# Nanobody designs against methylated-DNA--protein-cysteine methyltransferase

The target is methylated-DNA--protein-cysteine methyltransferase from Bacteroidota.

Target sequence: MIKTTKIETPLGEMTAAAAADGICLLEFSEGRVLTSDYEELAKLLNTTVKRGSNKHLRTLRKQLKEYFKGKRKEFSLLLVTPGTEFQKEAWNVLMKIPYGSTISYLEQAEAMKNPEAVRAVAQANSSNRIGIVIPCHRVIGSDGSLVGYGGGLKRKKWLIDHEKKYSGKAVDLDLF

Starting nanobody, numbered sequentially along the chain: EVQLVESGGGLVQAGGSLRLSCVASGIILDSTRLAWYRQPPGNERDWVATIKGDKTKYADSVKGRFTVSRDNAKNTLYLQMNSLEPEDTATYYCWDFKNIIWGQGTLVTVSS

A model of the two together, with the target as the first chain:
Amino acid sequence: MIKTTKIETPLGEMTAAAAADGICLLEFSEGRVLTSDYEELAKLLNTTVKRGSNKHLRTLRKQLKEYFKGKRKEFSLLLVTPGTEFQKEAWNVLMKIPYGSTISYLEQAEAMKNPEAVRAVAQANSSNRIGIVIPCHRVIGSDGSLVGYGGGLKRKKWLIDHEKKYSGKAVDLDLF
Amino acid sequence: EVQLVESGGGLVQAGGSLRLSCVASGIILDSTRLAWYRQPPGNERDWVATIKGDKTKYADSVKGRFTVSRDNAKNTLYLQMNSLEPEDTATYYCWDFKNIIWGQGTLVTVSS
Repeated sequence: MIKTTKIETPLGEMTAAAAADGICLLEFSEGRVLTSDYEELAKLLNTTVKRGSNKHLRTLRKQLKEYFKGKRKEFSLLLVTPGTEFQKEAWNVLMKIPYGSTISYLEQAEAMKNPEAVRAVAQANSSNRIGIVIPCHRVIGSDGSLVGYGGGLKRKKWLIDHEKKYSGKAVDLDLF
Repeated sequence: EVQLVESGGGLVQAGGSLRLSCVASGIILDSTRLAWYRQPPGNERDWVATIKGDKTKYADSVKGRFTVSRDNAKNTLYLQMNSLEPEDTATYYCWDFKNIIWGQGTLVTVSS
């Protein structure tokens, strides 16, 4: 059974969900059709969705609060990430990117030994259901452009700047 | 096939100096963004310094005491650490932004 809850953040409300084995959804509640995300997850995990909480969601709420206060740089959470093998590989690369740093989509594709797959990598990143924790906001264009983000480019920039502020880096050094 | 291997850690008294090495293989050093991070005991990994081409940047806590450099002939990244303090005690890691790989780490302990 998947449990769902709402979490308030300085960037607005987020919707979180967790199966018995871990977190499977964290996204901003605005600007997306959340019903299709629940239906897709319920199908992929062969289960149902119900409003509520569990130990994974309580842990996520605590760690997310610490993250937004600049007191947490790494998450310690169990994650459930159904997807294609390509998607999972792309998301695994994301999780290696250090707090306060960014890489390019080309760099991510090269790390996957698929330098010609930049568009497919960007598409896999856009399919990430667990925002912030799987840090797709840490990937930007080779020219420094933000390109895209499921929660909007203002939130992407805020997250990048937030992490650089608390890592001791100047915010204007995105690819340095 | 890309590998980063750190070495040069050890025990040093406060005020002392140490030079860490990170030997890279499978990459061209001067075309790659590389960084040093450190993980104090029981804490998260913190950024220390980044090098890209001729440019370097440092965390405020180490500015003026630490120097990052590279030797292209040896394909090696260095971290020269001077005026060490007990707060510098950590496992030090090198990180390659292009290949998305961490080294194994080398432990530095600074005693008072």

All structures and binding changes described here were predicted by computer for each variant, not measured.

## Design 1: T56W

T56W, in CDR2, ranked about level with the starting nanobody and was not kept. The start had no reliably modelled position on the target, and the new tryptophan only grazed the target's last residue, Phe176. A large aromatic side chain evidently added little with so marginal a contact.

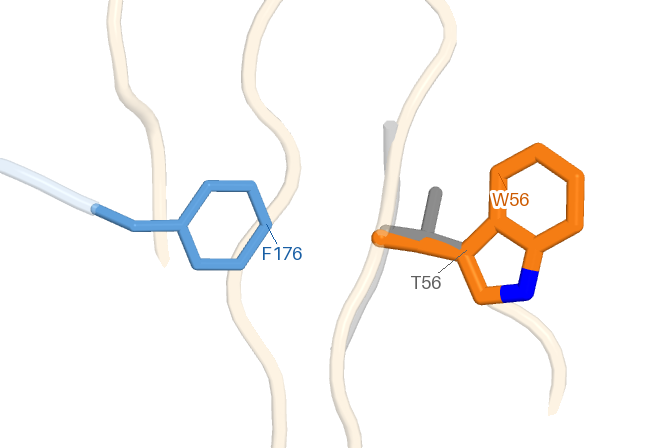
T56W beside target Phe176, with the old side chain in gray, the new one in orange and the target in blue. Throughout, dashed lines are the polar contacts of just the one model drawn; only those that persist from model to model count as bonds in the text.

## Design 2: K55R/I100M

K55R/I100M was predicted to strengthen binding greatly and became the running best. The nanobody now had a defined pose. In CDR2, Arg55 formed a salt bridge with target Asp174 and lay against Phe176, while in CDR3, Met100 rested on target Lys96 and Ile97.

Arginine's flat, charged tip suits a carboxylate next to an aromatic ring, and unbranched methionine can adapt to an uneven greasy surface. Either or both could have produced the gain.

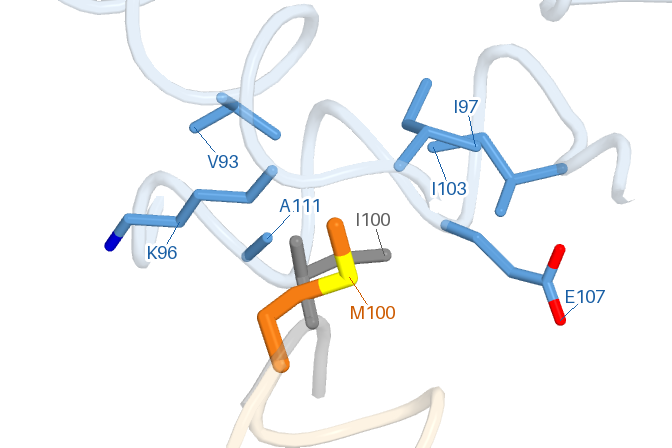
I100M among target Val93, Lys96, Ile97, Ile103, Glu107 and Ala111.

## Design 3: T50E

The CDR2 edit T50E left predicted binding essentially unchanged and was set aside. Like the threonine, the glutamate touched target Phe176, and it added a salt bridge to Lys169. The cost of stripping water from the charges may have cancelled what the pair offered.

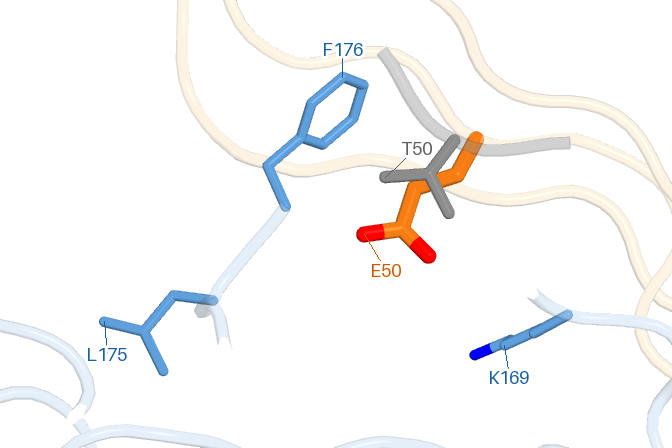
T50E with target Lys169, Leu175 and Phe176.

## Design 4: R33Y

With R33Y in CDR1, the design scored far below the running best. Arg33 had hydrogen-bonded to the target backbone at Thr102 and Leu175, paired with Glu107 and leaned on Leu175, tying the target's tail to a separate stretch of its chain. Tyrosine has neither the charge nor the array of hydrogen-bond donors for that job, which probably explains why the pose became uncertain.

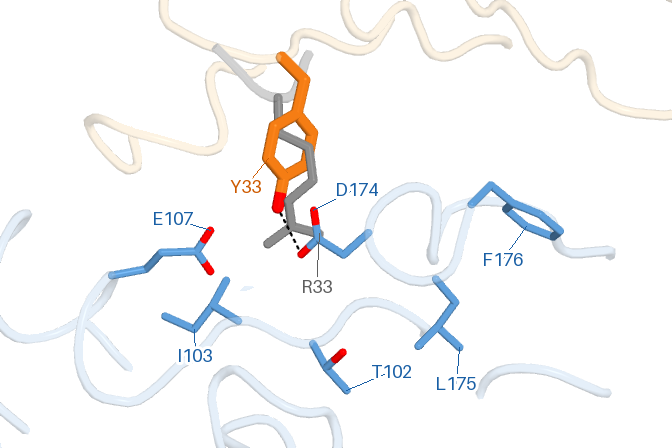
R33Y near target Thr102, Ile103, Glu107, Asp174, Leu175 and Phe176.

## Design 5: R33P

R33P also ranked far worse, and the nanobody could no longer be placed with confidence. Proline cannot donate hydrogen bonds or pair with target Glu107. It might also have strained CDR1, but the loss of arginine's polar contacts would account for both this result and the tyrosine one.

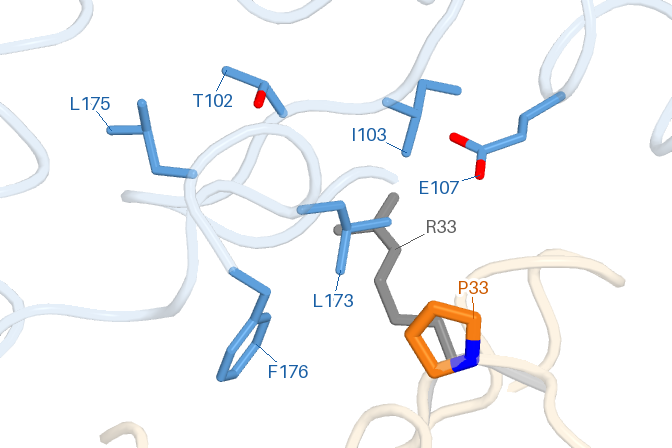
R33P near target Thr102, Ile103, Glu107, Leu173, Leu175 and Phe176.

## Design 6: R55W/W95E

R55W/W95E was predicted to weaken binding sharply, leaving no dependable pose. Tryptophan at CDR2 position 55 could not keep the salt bridge to target Asp174. In CDR3, glutamate replaced the broad ring of Trp95, which had covered target Lys96 and Pro98. Putting a charge on that largely nonpolar contact could well be costly, but the two effects could not be separated.

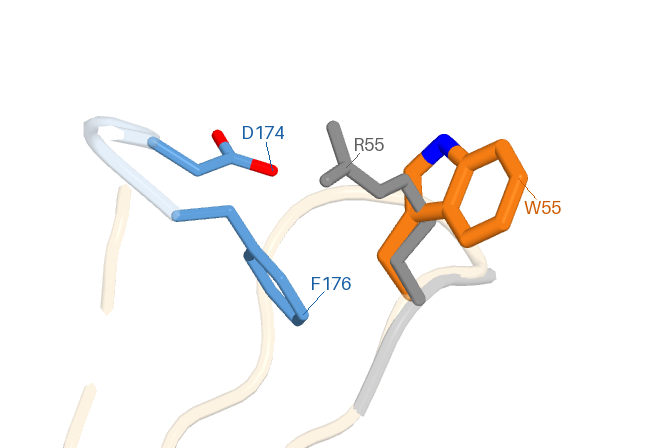
R55W, laid onto the earlier design's pose, with target Asp174 and Phe176.

## Design 7: R33V

R33V fell far below the running best and likewise lacked a trustworthy pose. Valine is short and nonpolar, with nothing to offer target Glu107 or the backbone of Thr102. Aromatic, cyclic and branched replacements had now fared alike, suggesting that this site depended on arginine's reach, charge and hydrogen bonding.

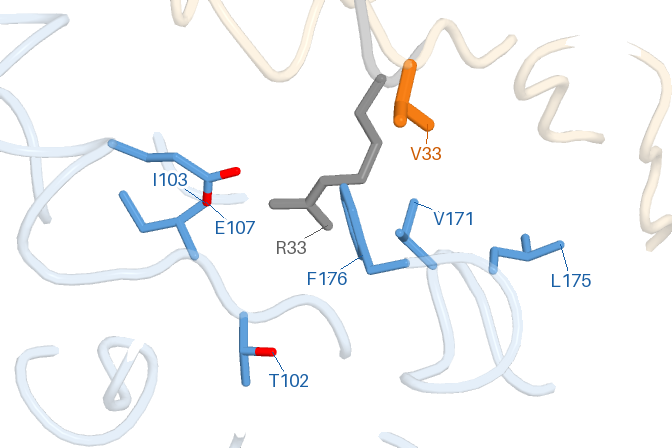
R33V near target Thr102, Ile103, Glu107, Val171, Leu175 and Phe176.

## Design 8: T50S/F97N

The pair T50S/F97N ranked much worse, with no settled placement on the target. Serine removed a methyl group from Thr50, which had contacted target Phe176. Asparagine put a small polar amide in CDR3 where Phe97 had lain across target Ser101 and Ile103. Losing the ring was the larger chemical change, though neither edit was tested alone.

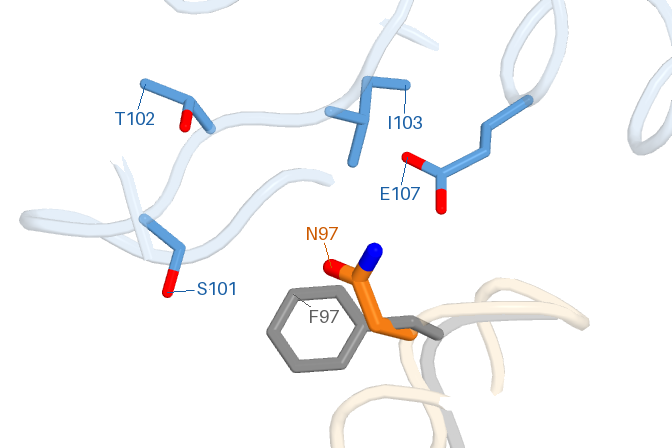
F97N with target Ser101, Thr102, Ile103 and Glu107.

## Design 9: K52R

K52R, in CDR2, was predicted to strengthen binding and was carried forward in the new running best. Lys52 had simply rested against target Phe176. Arginine kept that contact and gained a hydrogen bond to the backbone of Leu175, while the binder's Arg33 lost its own bond to that backbone. Since the bond effectively changed hands, the benefit may have come from how the broader, flatter side chain fitted the tail.

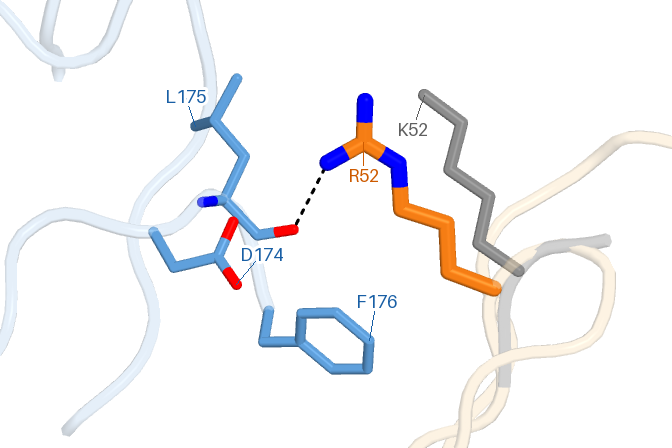
K52R beside target Asp174, Leu175 and Phe176.

## Design 10: M100S

M100S scored far below the new running best. Methionine's contacts had been with target Lys96 and Ile97, and with serine the pose was no longer credible. A short, polar side chain presumably could not cover this greasy patch at the end of a target helix.

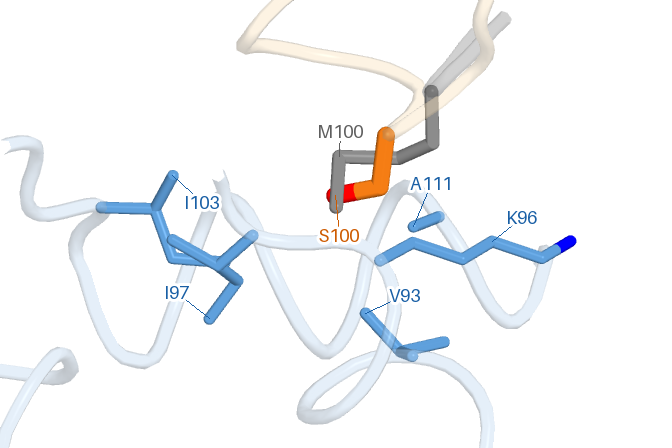
M100S among target Val93, Lys96, Ile97, Ile103 and Ala111.

## Design 11: Y58E

Y58E, in CDR2, made no appreciable difference to the ranking and was not adopted. Tyrosine and glutamate each only brushed target Gly168. At the fringe of the interface, even exchanging a ring for a negative charge apparently mattered little.

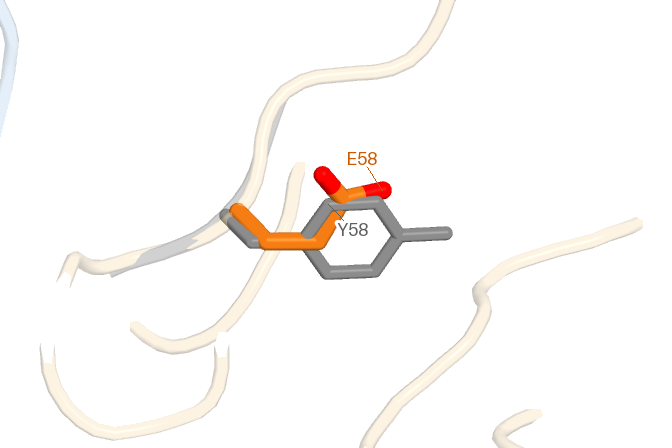
Y58E, with no target residue close enough to be drawn.

## Design 12: K57W/K98M

For K57W/K98M, predicted binding was much weaker. In CDR2, Lys57 had formed salt bridges with target Asp172 and Asp174 and contacted Phe176. Tryptophan kept only the Phe176 contact, and the binder's Arg52 came away from that ring. In CDR3, Lys98 had skimmed target Ala111, and methionine was similarly peripheral beside Glu110 and Ala111. The bulky tryptophan may have disturbed the fit around Phe176, but a contribution from K98M could not be excluded.

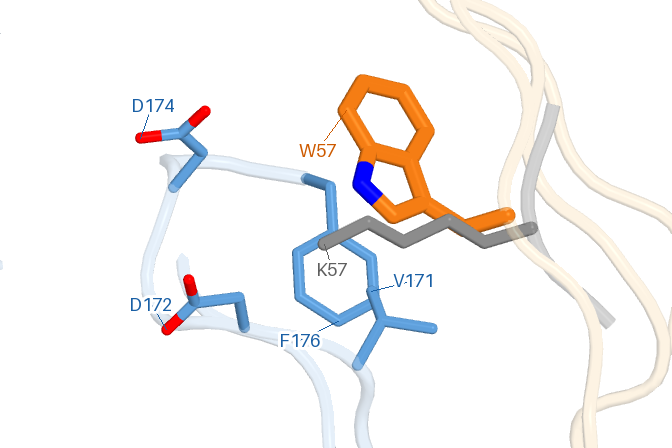
K57W with target Val171, Asp172, Asp174 and Phe176.

## Design 13: T50I

T50I ranked far worse than the running best. Isoleucine still met target Phe176, but elsewhere the binder's Arg33 lost its packing against Leu175 and its Lys57 picked up Leu173, hinting that the tail had shifted. The longer but flexible glutamate had been tolerated, so a bulkier, branched hydrocarbon may have been the difficulty. The contacts did not fully explain so large a drop.

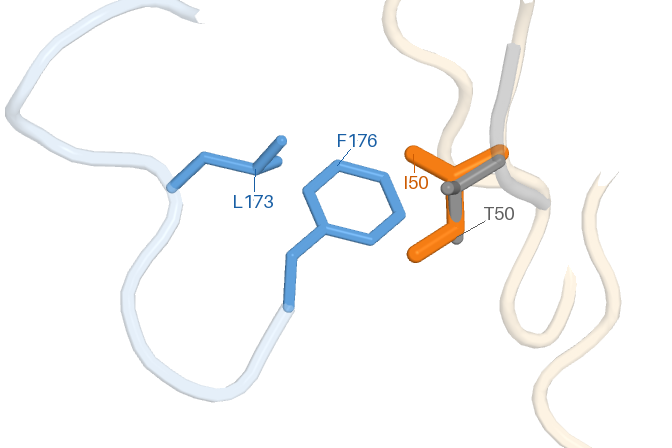
T50I beside target Leu173 and Phe176.

## Design 14: M100E

M100E was predicted to weaken binding severely, and no convincing pose remained. Glutamate is nearly as long as methionine and might have paired with target Lys96, but it also brought a carboxylate toward Ile97 and its nonpolar neighbours. Together with the serine result, this suggested that the site needed hydrophobic character as well as reach.

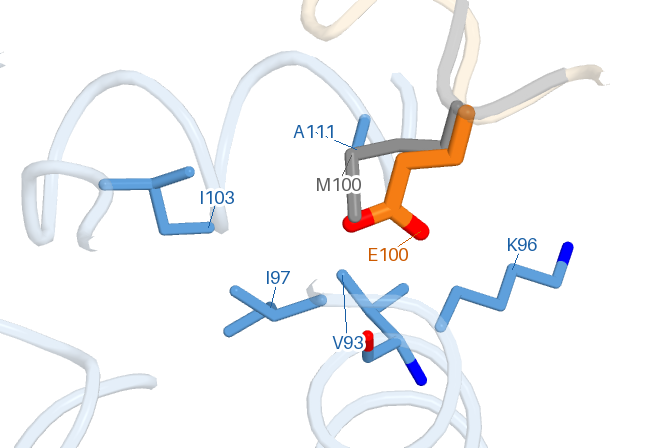
M100E, laid onto the earlier design's pose, among target Val93, Lys96, Ile97, Ile103 and Ala111.

## Design 15: K57A

K57A scored above the running best and replaced it. Alanine gave up the salt bridges to target Asp172 and Asp174, stayed against Phe176 and gained contact with Leu173. A small side chain probably let the hydrophobic residues of the tail settle more closely onto CDR2. The result also made the lost salt bridges an unlikely explanation for the drop with K57W/K98M.

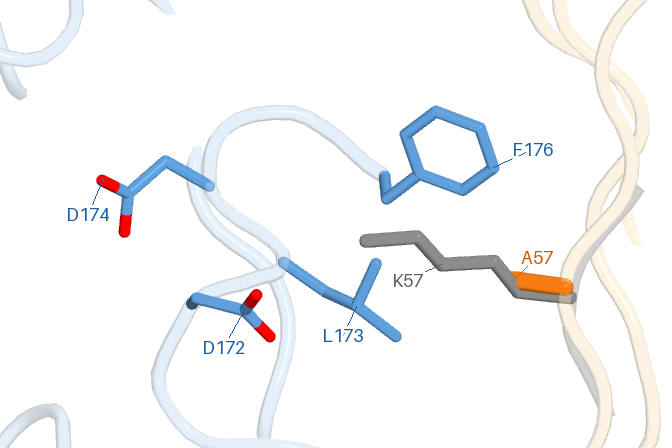
K57A with target Asp172, Leu173, Asp174 and Phe176.

## Design 16: Y58W

Y58W ranked on a par with the running best, so tyrosine stayed. Tryptophan made the same glancing contact with target Gly168, again marking position 58 as peripheral. The binder's Arg52 lost its hydrogen bond to the Leu175 backbone without an evident penalty, a reason not to credit that bond alone for the K52R gain.

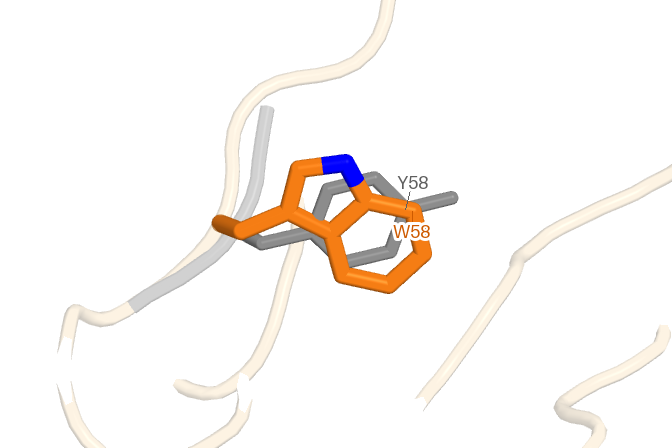
Y58W, with no target residue near enough to be drawn.

## Design 17: R55F

R55F was predicted to weaken binding and was dropped. In the running best, Arg55 no longer bridged to target Asp174 but still lay on Phe176, as did the phenylalanine that replaced it. The contacts therefore did not explain the decline, although a positive charge may have been useful near the acidic tail even without a direct pairing.

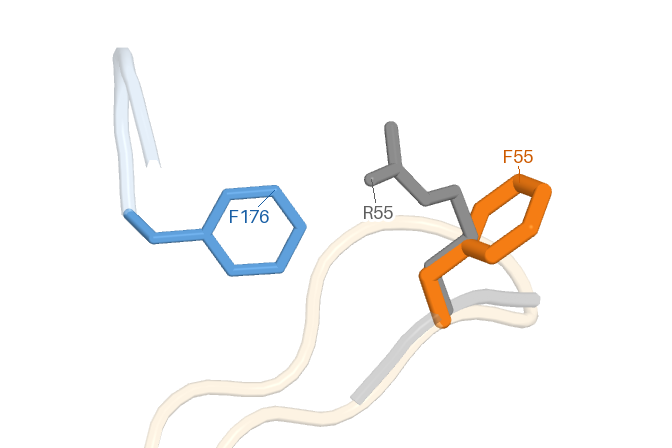
R55F beside target Phe176.

## Design 18: M100W

M100W scored well below the running best, a large loss. Tryptophan retained methionine's contacts with target Lys96 and Ile97 and extended to Val93, Ile103 and Ala111. Touching more of the target was thus no guarantee of a better fit. The rigid ring may have been too bulky for a site that flexible methionine could fill without strain.

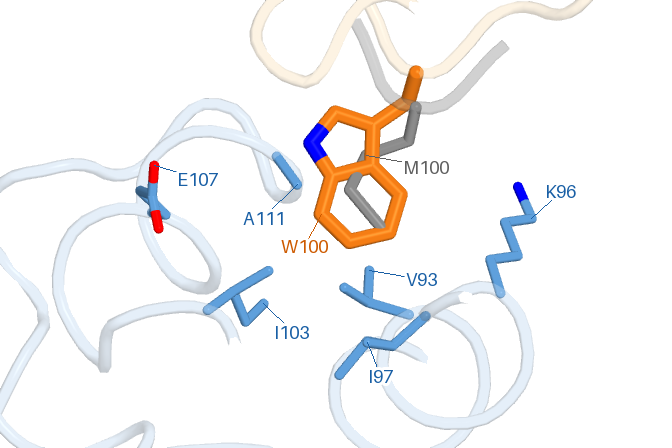
M100W among target Val93, Lys96, Ile97, Ile103, Glu107 and Ala111.

## The overall best

Design 15 was the overall best, carrying K52R/K55R/K57A/I100M. It ranked far above the start and had a confidently predicted interface.

Final sequence: EVQLVESGGGLVQAGGSLRLSCVASGIILDSTRLAWYRQPPGNERDWVATIRGDRTAYADSVKGRFTVSRDNAKNTLYLQMNSLEPEDTATYYCWDFKNMIWGQGTLVTVSS

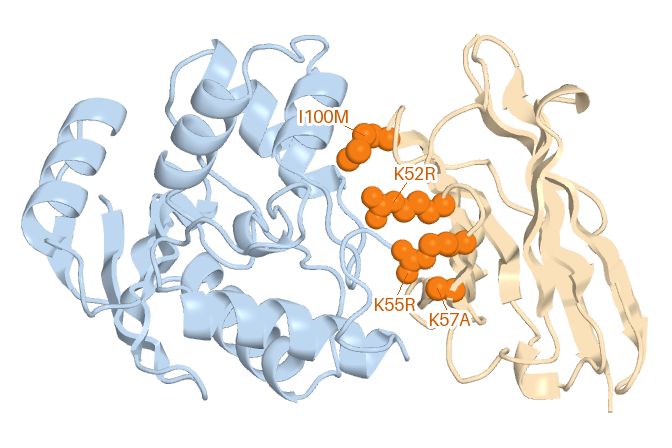
The whole final complex, with the target in pale blue, the binder in pale orange and the side chains that differ from the start as orange spheres.

## What this target wants from a binder

The predictions favored a binder that held both the target's tail, from Leu173 to Phe176, and the surface from Lys96 to Glu107. Arg33 in CDR1 linked the two, and every replacement tried there was strongly disfavored.

Around target Phe176, the preferred CDR2 had arginines at 52 and 55, a small alanine at 57 and threonine at 50, where glutamate was also tolerated. On the other surface, CDR3 position 100 did best with methionine, which is hydrophobic, flexible and of moderate size. Trp95 and Phe97 supplied aromatic cover, though both were changed only alongside other edits.

The framework also contributed in the model, without being tested. Its Tyr37 and Trp102 met target Pro98, Asp46 paired with target Lys73, and Trp47 and Asp60 contacted target Lys169 and Gly168, respectively.

The predictions argued against isoleucine at 50, phenylalanine at 55, and small polar, acidic or oversized side chains at 100. The edits at peripheral positions 56 and 58 gained nothing. Overall, a snug fit appeared to count for more than added salt bridges or a wider spread of contacts.